A nanobody against an HPt domain-containing protein from Bacteroidota

Target sequence: MGVIDKEQFTETFQYFDNEIVVEIIDIFLNEYPERIEALNASIKNVDYDSLKFNSHSIKGVVANFVAPSVEQQAKELEIMGSDKNMEGAEELFAAFKISSESLVEELIELKEEFV

Starting nanobody, numbered sequentially along the chain: QVQLVESGGGLVQAGGSLRLSCAASGFDGYVWRMEWYRQAPGKEREGREFVARIGHGTRYADSVKGRFTISRDNAKNTVYLQMNSLKPEDTAVYYCNVNTFRRPYGLGDYWGQGTQVTVSA

Folding the sequences together gives this model.
């Protein structure tokens, strides 16, 4: 079972040129390791502002690919940064990483439909 | 709202180097492509010439290949154009262009104000 709402994904991208869809996906795939490390570092350094900023940023990107469960986890991380509360942040980040890796795998597969 | 601020232009002798910057702020969406265009003096009717693009990969106009390098710093939402081995023919106003995407609104396209580059013989 995947994390992307495929019906809404198709609705979102159905009128885009295929090259544009592929490029949007590929840029995210290339940025993903840096985004995960930024979240990890925010938590390890107890940097509330960075956690809020980086979580908000990836939440918006994930929402654009229609992955509601991944989006919700990013929102919860953002709220921890806003509330200046790291309790449970490492556990939530670990779950988020698993879910966002699933998103990455699904985007790689979906991209082939647009090549 | 969305602001694109170019900087780094100026006067330089032929053979010299400049580094242009374009800092993007105030956007709500995903930036997936950044480009540089230029407009040479006296050529307003011909429109802006494509110079360089960074998205998934990079692309350059033939006239600048090997001399110009585009790069981006995603943490600062900034794109750079390193211009080496400048020629008088590179004299132009250089414009930053940013493409965004945000569901459900779709694609956005934003331009900066331009920065003057002048290359003297």
């Amino acid at each position: 079972m995947g994390v992307i709402d495929k019906e809404q994904f198709t609705e979102t991208f159905q009128y885009f040129d295929n090259e544009i869809v592929v490029e949007i996906i590929d840029i995210f795939l290339n940025e993903y390791p840096e985004r995960i490390e930024a979240l990890n570092a925010s938590i390890k350094n107890v940097d509330y502002d960075s956690l809020k900023f980086n979580s908000h940023s990836i939440k918006g990107v994930v929402a654009n690919f229609v992955a509601p469960s991944v989006e919700q986890q990013a929102k919860e991380l953002e709220i921890m940064g806003s509330d200046k509360n790291m309790e449970g942040a490492e556990e939530l980040f670990a779950a988020f990483k698993i879910s966002s890796e699933s998103l990455v795998e699904e985007l790689i597969e979906l991209k082939e439909e647009f090549v | 709202q969305v602001q694109l601020v170019e900087s780094g232009g100026g006067l330089v002798q032929a053979g010299g180097s400049l580094r242009l910057s374009c800092a993007a702020s105030g956007f709500d969406g995903y930036v997936w492509r950044m480009e540089w265009y230029r407009q040479a003096p006296g050529k307003e009717r011909e429109g802006r010439e494509f110079v360089a693009r960074i998205g998934h990969g990079t692309r350059y106009a033939d006239s600048v290949k090997g001399r110009f390098t585009i790069s981006r710093d995603n943490a600062k939402n900034t794109v750079y154009l390193q211009m080496n081995s400048l020629k008088p023919e590179d004299t132009a106003v250089y414009y930053c262009n940013v493409n965004t995407f945000r569901r459900p609104y779709g694609l956005g396209d934003y331009w900066g104000q331009g920065t003057q580059v002048t290359v003297s013989a």

Every structure and binding outcome here is a computed prediction, and none comes from an assay.

1. Do Tyr30 to Phe, Arg53 to Tyr and Arg103 to Leu leave the nanobody's affinity intact? No, predicted affinity drops, and the starting design remains the reference. Its Tyr30, in CDR1, lies against target Ile24, Ile27 and Val61 and hydrogen-bonds to the backbone of Phe28, a bond that phenylalanine's side chain cannot make. The mutant has no reliable placement, however, so its contacts are unknown.

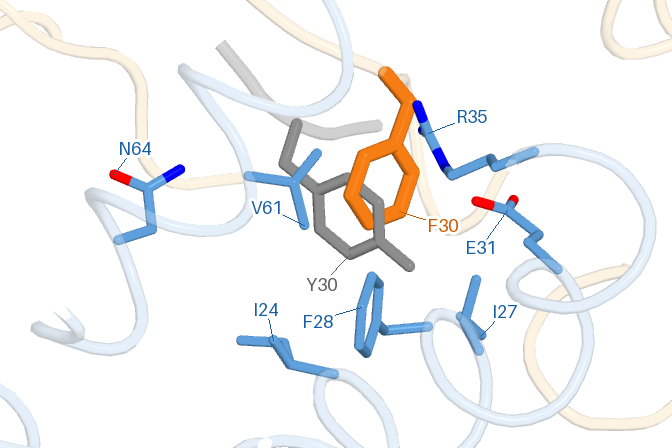
Tyr30 to Phe near target Ile24, Ile27, Phe28 and Val61, with the old side chain gray, the new one orange and target residues blue. These views use one predicted model apiece and draw its polar contacts as dashes; a bond that most other predictions lack is treated as absent in the text.

2. How do Tyr30 to Asn, Gly55 to Arg and Phe101 to Leu look for binding? Poor; predicted binding deteriorates, with no clear pose. In the reference, Phe101 of CDR3 nestles among target Thr12, Phe13, Phe16, Ile24 and Asn64. Removing two aromatic rings at once plausibly leaves this largely nonpolar surface poorly covered.

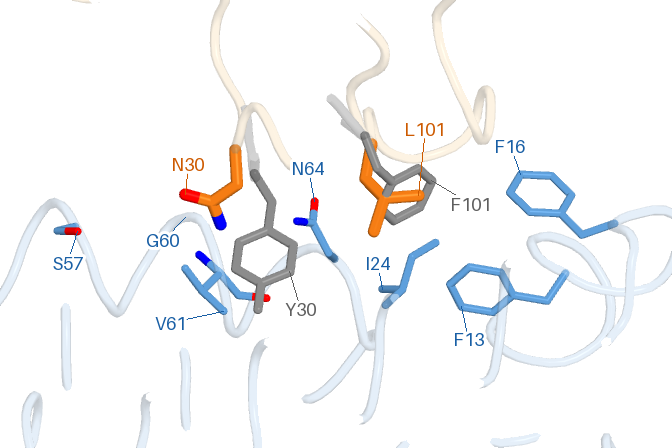
Phe101 to Leu and Tyr30 to Asn, with target Phe13, Phe16, Ile24 and Val61.

3. Do Tyr30 to Phe, Arg102 to Asn and Arg103 to Val weaken or strengthen binding? They are predicted to weaken it, and the docking is uncertain. In the reference's CDR3, Arg102 only brushes target Asn64, whereas Arg103 lies along Thr12, Asn64 and Val66. A short, branched valine probably cannot span that stretch.

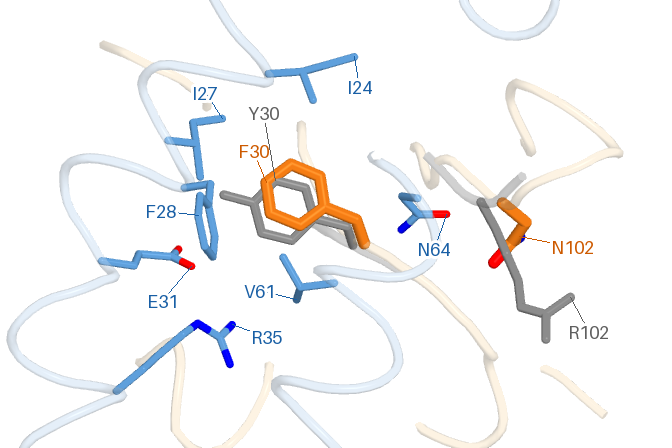
Tyr30 to Phe and Arg102 to Asn, with target Ile27, Phe28, Val61 and Asn64.

4. Hypothetically, would Gly55 to Ile, Arg103 to Tyr and Leu107 to Met make this a worse binder or a better one? Worse, by prediction, and without a dependable pose. The reference's Gly55, in CDR2, grazes target Glu23 and Ile27, while its Leu107, in CDR3, covers Phe16 and Ile20. Methionine keeps the nonpolar character, but isoleucine and tyrosine bring very different shapes that may fit badly.

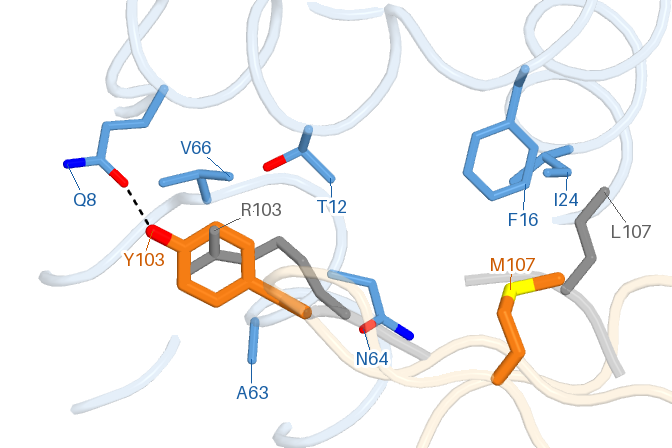
Arg103 to Tyr and Leu107 to Met, with target Thr12, Phe16, Asn64 and Val66.

5. Are Arg102 to Tyr, Arg103 to Ser and Leu107 to Trp neutral as far as binding goes? No, they are computed to be detrimental, and no convincing complex emerges. Serine lacks the reach of binder Arg103, and tryptophan may be too bulky for the leucine's place beside target Phe16 and Ile20.

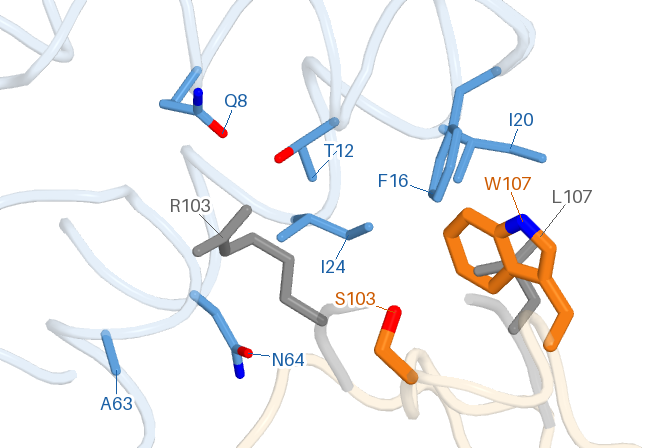
Arg103 to Ser and Leu107 to Trp, overlaid on the reference pose near target Thr12, Phe16, Ile20 and Asn64.

6. Would Tyr30 to His, Phe50 to Gly and Gly55 to Ser compromise the nanobody's hold? Unlikely; the predicted hold tightens greatly, and this mutant becomes the reference. His30 gives up the tyrosine's contact with target Ile24 and its bond to the Phe28 backbone, but rests on Ile27, Phe28 and Val61 and hydrogen-bonds to Glu31. A small polar ring seems suited to this boundary between nonpolar and acidic surface.

Binder position 50 makes no lasting contact before or after, and Ser55 still only skims the target. Elsewhere, binder Arg53 and Arg72 gain salt bridges to target Glu23 and Glu31 respectively, while binder Phe101 loses touch with target Thr12, and binder Leu107 with target Ile20. The gain belongs to the three replacements together.

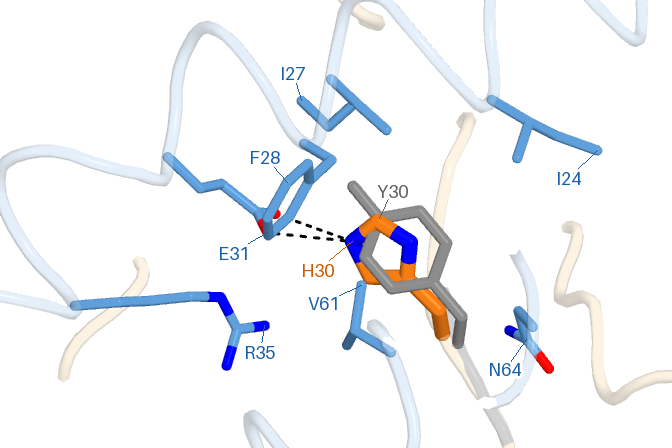
Tyr30 to His among target Ile24, Ile27, Phe28, Glu31 and Val61.

7. Do Arg103 to Lys and Leu107 to Phe leave affinity intact? No, predicted affinity falls sharply, and the pose becomes doubtful. In the new reference, Arg103 hydrogen-bonds to target Gln8 and Thr12, and through a backbone bond to Asn64. Lysine keeps the charge but lacks arginine's broad, many-donor tip, which may matter, though the larger ring beside target Phe16 could also be responsible.

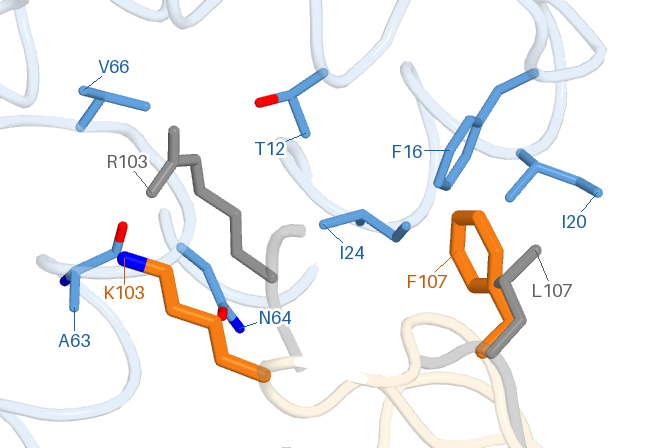
Arg103 to Lys and Leu107 to Phe, overlaid on the reference pose near target Thr12, Phe16 and Asn64.

8. How do Arg53 to Lys and Pro104 to Glu look for binding? Promising: predicted binding improves, and both are carried into the reference. Lys53, in CDR2, keeps the arginine's salt bridges to target Glu19 and Glu23, so either positive side chain seems to serve. Pro104 barely reaches target Thr12, and Glu104 has no stable contact. Binder His56 gains a backbone hydrogen bond with target Asn30, and binder Leu107 regains target Ile20. The benefit may therefore be indirect, through how the loops settle.

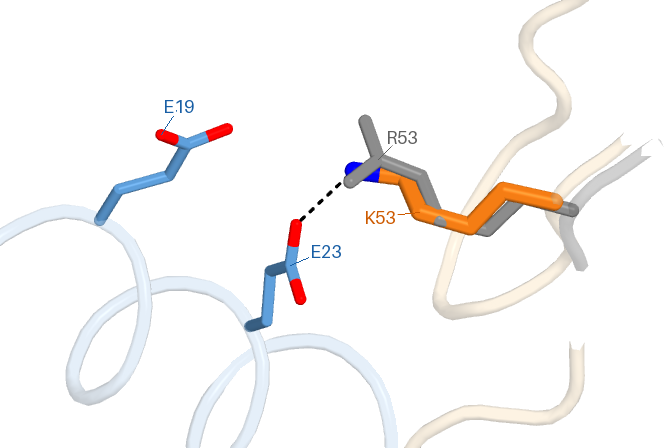
Arg53 to Lys beside target Glu19 and Glu23.

9. Do His30 to Tyr, Ser55 to Asp and Phe101 to Leu weaken or strengthen binding? They weaken it greatly in the prediction, leaving the placement unresolved. The mutant removes the histidine that bonds to target Glu31 and the ring that sits against target Phe13 and Phe16. Its aspartate could also be repelled by target Glu23.

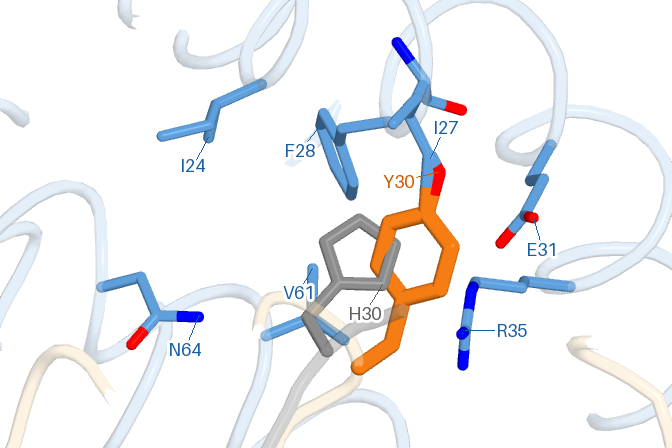
His30 to Tyr near target Phe28, Glu31 and Val61.

10. Would Ser55 to Tyr, Arg102 to Lys and Leu107 to Asn make for a worse binder or a better one? Much worse, according to the model, with no trustworthy pose. Polar asparagine is a poor chemical match for target Phe16 and Ile20, which binder Leu107 covers, and tyrosine may crowd the space beside target Ile27.

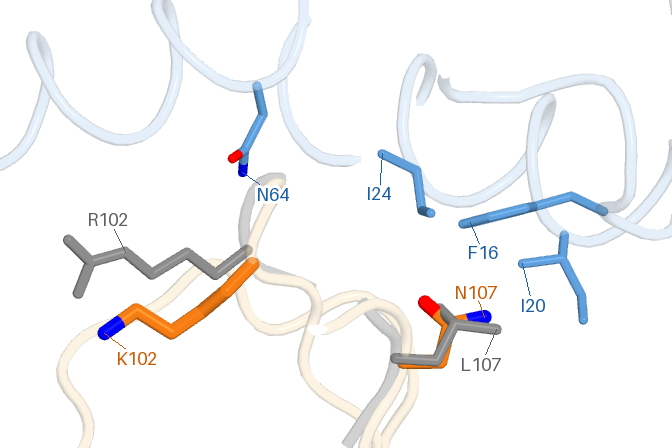
Leu107 to Asn and Arg102 to Lys, overlaid on the reference pose near target Phe16, Ile20 and Asn64.

11. Are Arg102 to Asn, Arg103 to Ser and Leu107 to Ile a neutral change? No, they are predicted to be highly detrimental, and the docking is unclear. Serine can form hydrogen bonds, but is probably too short to reach target Gln8 and Thr12 as binder Arg103 does. CDR3 also loses two positive charges against an acidic target.

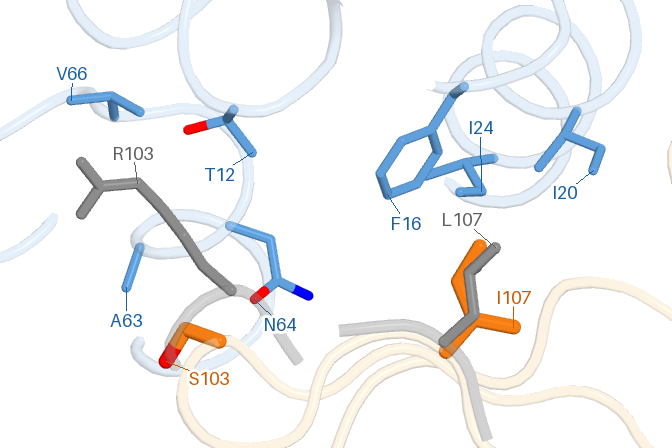
Arg103 to Ser and Leu107 to Ile, overlaid on the reference pose near target Thr12, Phe16, Ile20 and Val66.

12. Would Lys53 to Glu, Ser55 to Asp and Arg103 to Ala compromise the hold? Yes, the predicted hold loosens severely, and no firm pose is found. Glutamate reverses the charge that pairs with target Glu19 and Glu23, and aspartate adds another negative charge nearby. Repulsion is a reasonable inference, although alanine also removes most of binder Arg103.

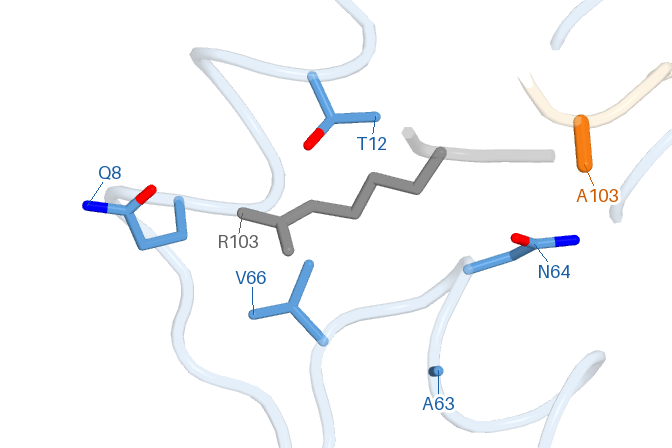
Arg103 to Ala, overlaid on the reference pose near target Gln8, Thr12, Asn64 and Val66.

13. Do Arg103 to Leu and Leu107 to Ile preserve affinity? No, computed affinity drops steeply, with no assured placement. Leucine might mimic the arginine's nonpolar stem against target Val66, but its side chain cannot hydrogen-bond to Gln8 or Thr12. Isoleucine branches closer to the backbone than leucine, which could alter the fit on target Phe16 and Ile20.

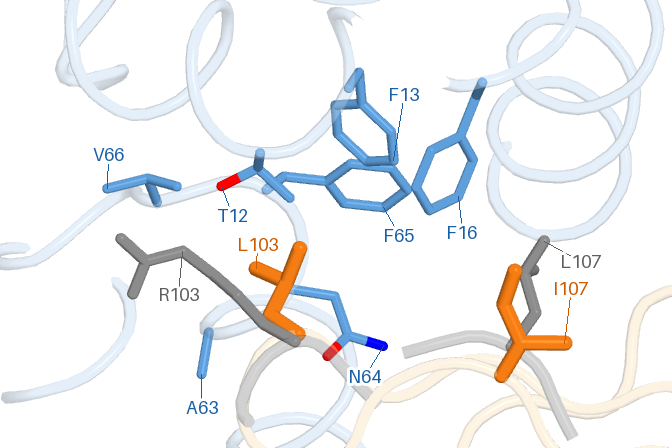
Arg103 to Leu and Leu107 to Ile, overlaid on the reference pose near target Thr12, Phe16 and Val66.

14. How do Phe101 to Leu and Arg103 to Tyr look? Very poor; predicted binding deteriorates markedly, and the complex is ill defined. In the reference, both residues touch target Thr12 and Asn64, and both form backbone hydrogen bonds with the latter. Changing both side chains may unsettle the CDR3 segment that presents those bonds.

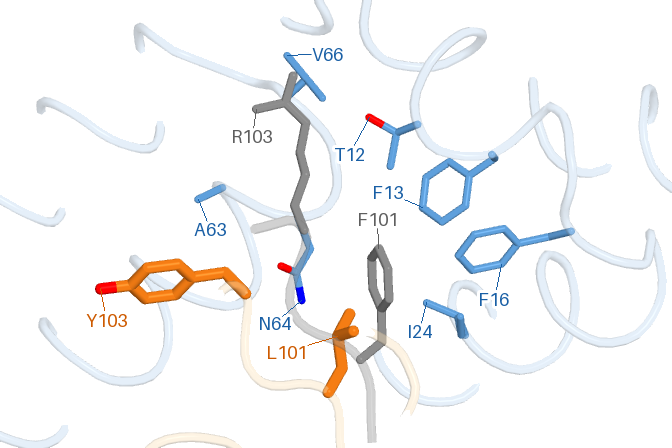
Arg103 to Tyr and Phe101 to Leu, overlaid on the reference pose near target Thr12, Phe13, Phe16 and Asn64.

15. Do Ser55 to Gly, Arg102 to Glu and Arg103 to Ala weaken or strengthen binding? They are expected to weaken it considerably, and the pose is unreliable. Binder positions 55 and 102 contribute little direct contact, so suspicion falls on losing Arg103's reach across target Gln8, Thr12 and Val66, or on the more negative CDR3.

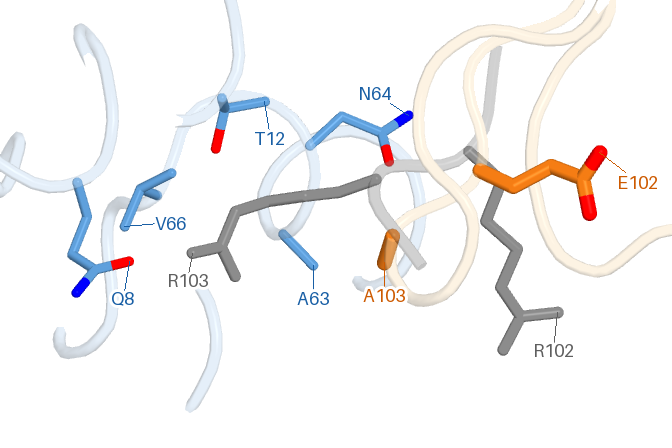
Arg103 to Ala and Arg102 to Glu, with target Gln8, Thr12, Asn64 and Val66.

16. Suppose we combine Ser55 to Gly, Phe101 to Ile and Leu107 to Arg: is the binder worse or better? Far worse, as predicted, with no credible docking. The reference's Phe101 and Leu107 jointly cover target Phe16. Shrinking one and charging the other probably spoils that shared nonpolar contact.

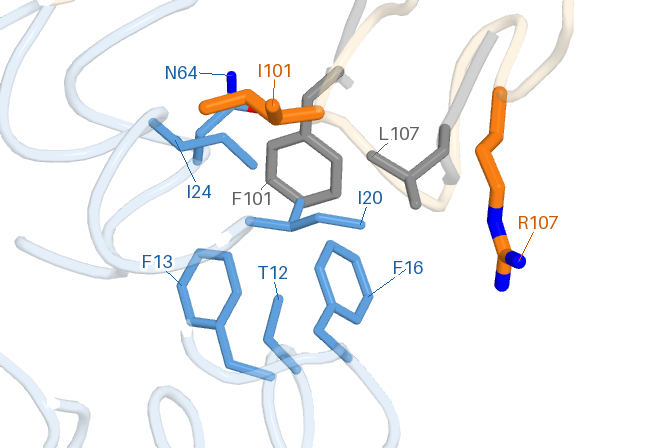
Phe101 to Ile and Leu107 to Arg, overlaid on the reference pose near target Phe13, Phe16, Ile20 and Ile24.

17. Are Ser55 to Asp, Arg102 to Phe and Leu107 to Phe neutral for binding? No, the predicted harm is large, and the nanobody docks differently. Phe107 leaves the leucine's site on target Phe16 and Ile20 for Ile24, Ile27, Phe28, Val61, Asn64 and Phe65. Binder Phe102 finds no lasting partner, and binder Asp55 lands near the like-charged target Glu71. A well-surrounded ring evidently need not mean a better interface overall.

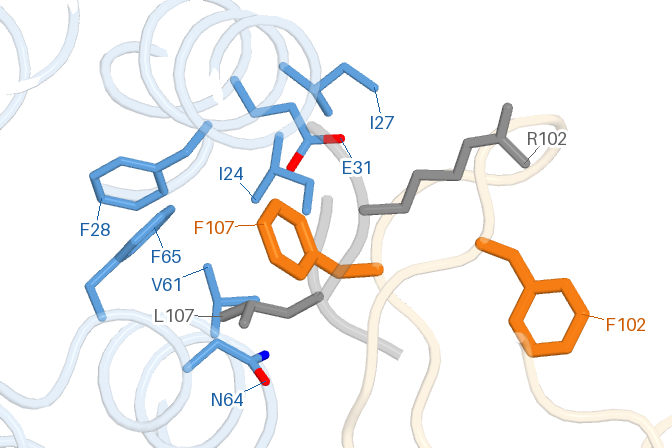
Leu107 to Phe and Arg102 to Phe, with the old binder overlaid on the new pose near target Ile24, Phe28, Val61 and Phe65.

18. Would His30 to Tyr and Ser55 to Thr compromise the hold? Yes, and substantially, in the prediction. Tyr30 returns to target Ile24, Ile27, Val61 and the Phe28 backbone, giving up the histidine's bond to Glu31. Thr55 presses on target Glu23 and hydrogen-bonds to it, and binder His56 picks up target Ile27.

Meanwhile, binder Arg33 and Lys53 both lose their salt bridges to target Glu23, and binder Phe101 loses its backbone bond with target Asn64. The new contacts seem a poor exchange, though neither replacement can be singled out.

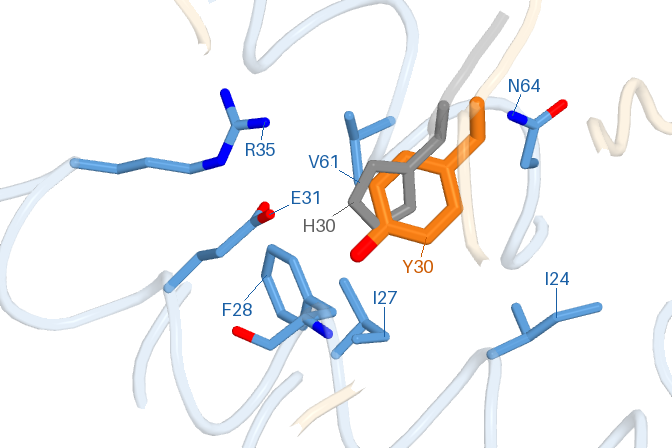
His30 to Tyr among target Ile24, Ile27, Phe28, Glu31 and Val61.

19. Do Arg102 to His and Leu107 to Phe leave affinity intact? No, predicted affinity falls a long way, and the placement is uncertain. Phenylalanine may fit target Phe16 and Ile20 less well than leucine does. Binder Arg102 hardly meets target Asn64, so its contacts do not explain the loss.

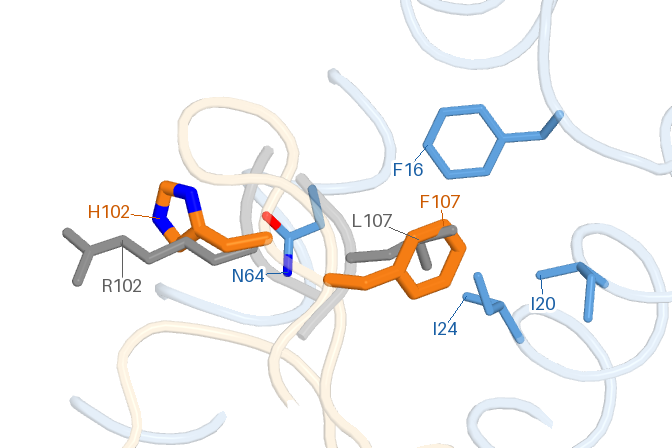
Leu107 to Phe and Arg102 to His, with target Phe16, Ile20 and Asn64.

The best design overall is mutant 8, which carries Tyr30 to His, Phe50 to Gly, Arg53 to Lys, Gly55 to Ser and Pro104 to Glu. It is predicted to bind far better than the start, with moderate confidence in its interface.

Its sequence: QVQLVESGGGLVQAGGSLRLSCAASGFDGHVWRMEWYRQAPGKEREGREGVAKISHGTRYADSVKGRFTISRDNAKNTVYLQMNSLKPEDTAVYYCNVNTFRREYGLGDYWGQGTQVTVSA

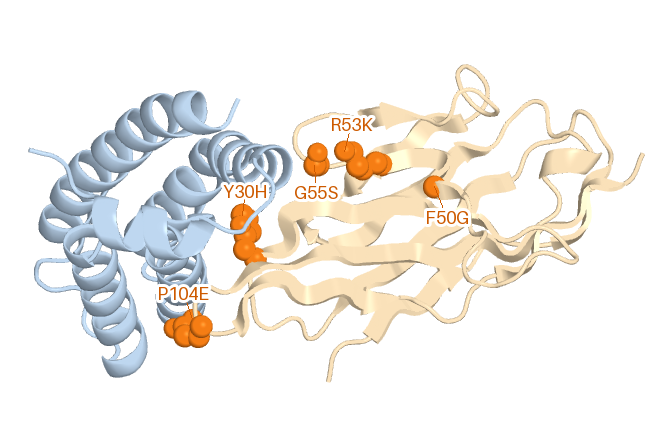
The final complex, with the target pale blue, the binder pale orange and side chains that differ from the start as orange spheres.

What does this target want from a binder? The predictions favor nonpolar cover for its helical face and the adjoining Phe16: binder Trp32 on target Ile20, Glu23 and Ile24, an aromatic Phe101 against target Phe13, Phe16 and Ile24, and Leu107 on target Phe16 and Ile20. They favor a long, hydrogen-bonding Arg103 reaching target Gln8, Thr12, Asn64 and Val66. Along the acidic edge, they favor positive charge at binder positions 33 and 53 for target Glu23 and Glu19, with His30 bonding to target Glu31 and His56 meeting target Asp26 and Asn30.

They argue against acidic residues at binder positions 53 and 55, and against anything bulkier than serine at 55. Every mutant that alters Phe101, Arg102, Arg103 or Leu107 fares worse, even with chemically similar replacements. Because replacements always come in groups, these preferences remain inferences about individual positions.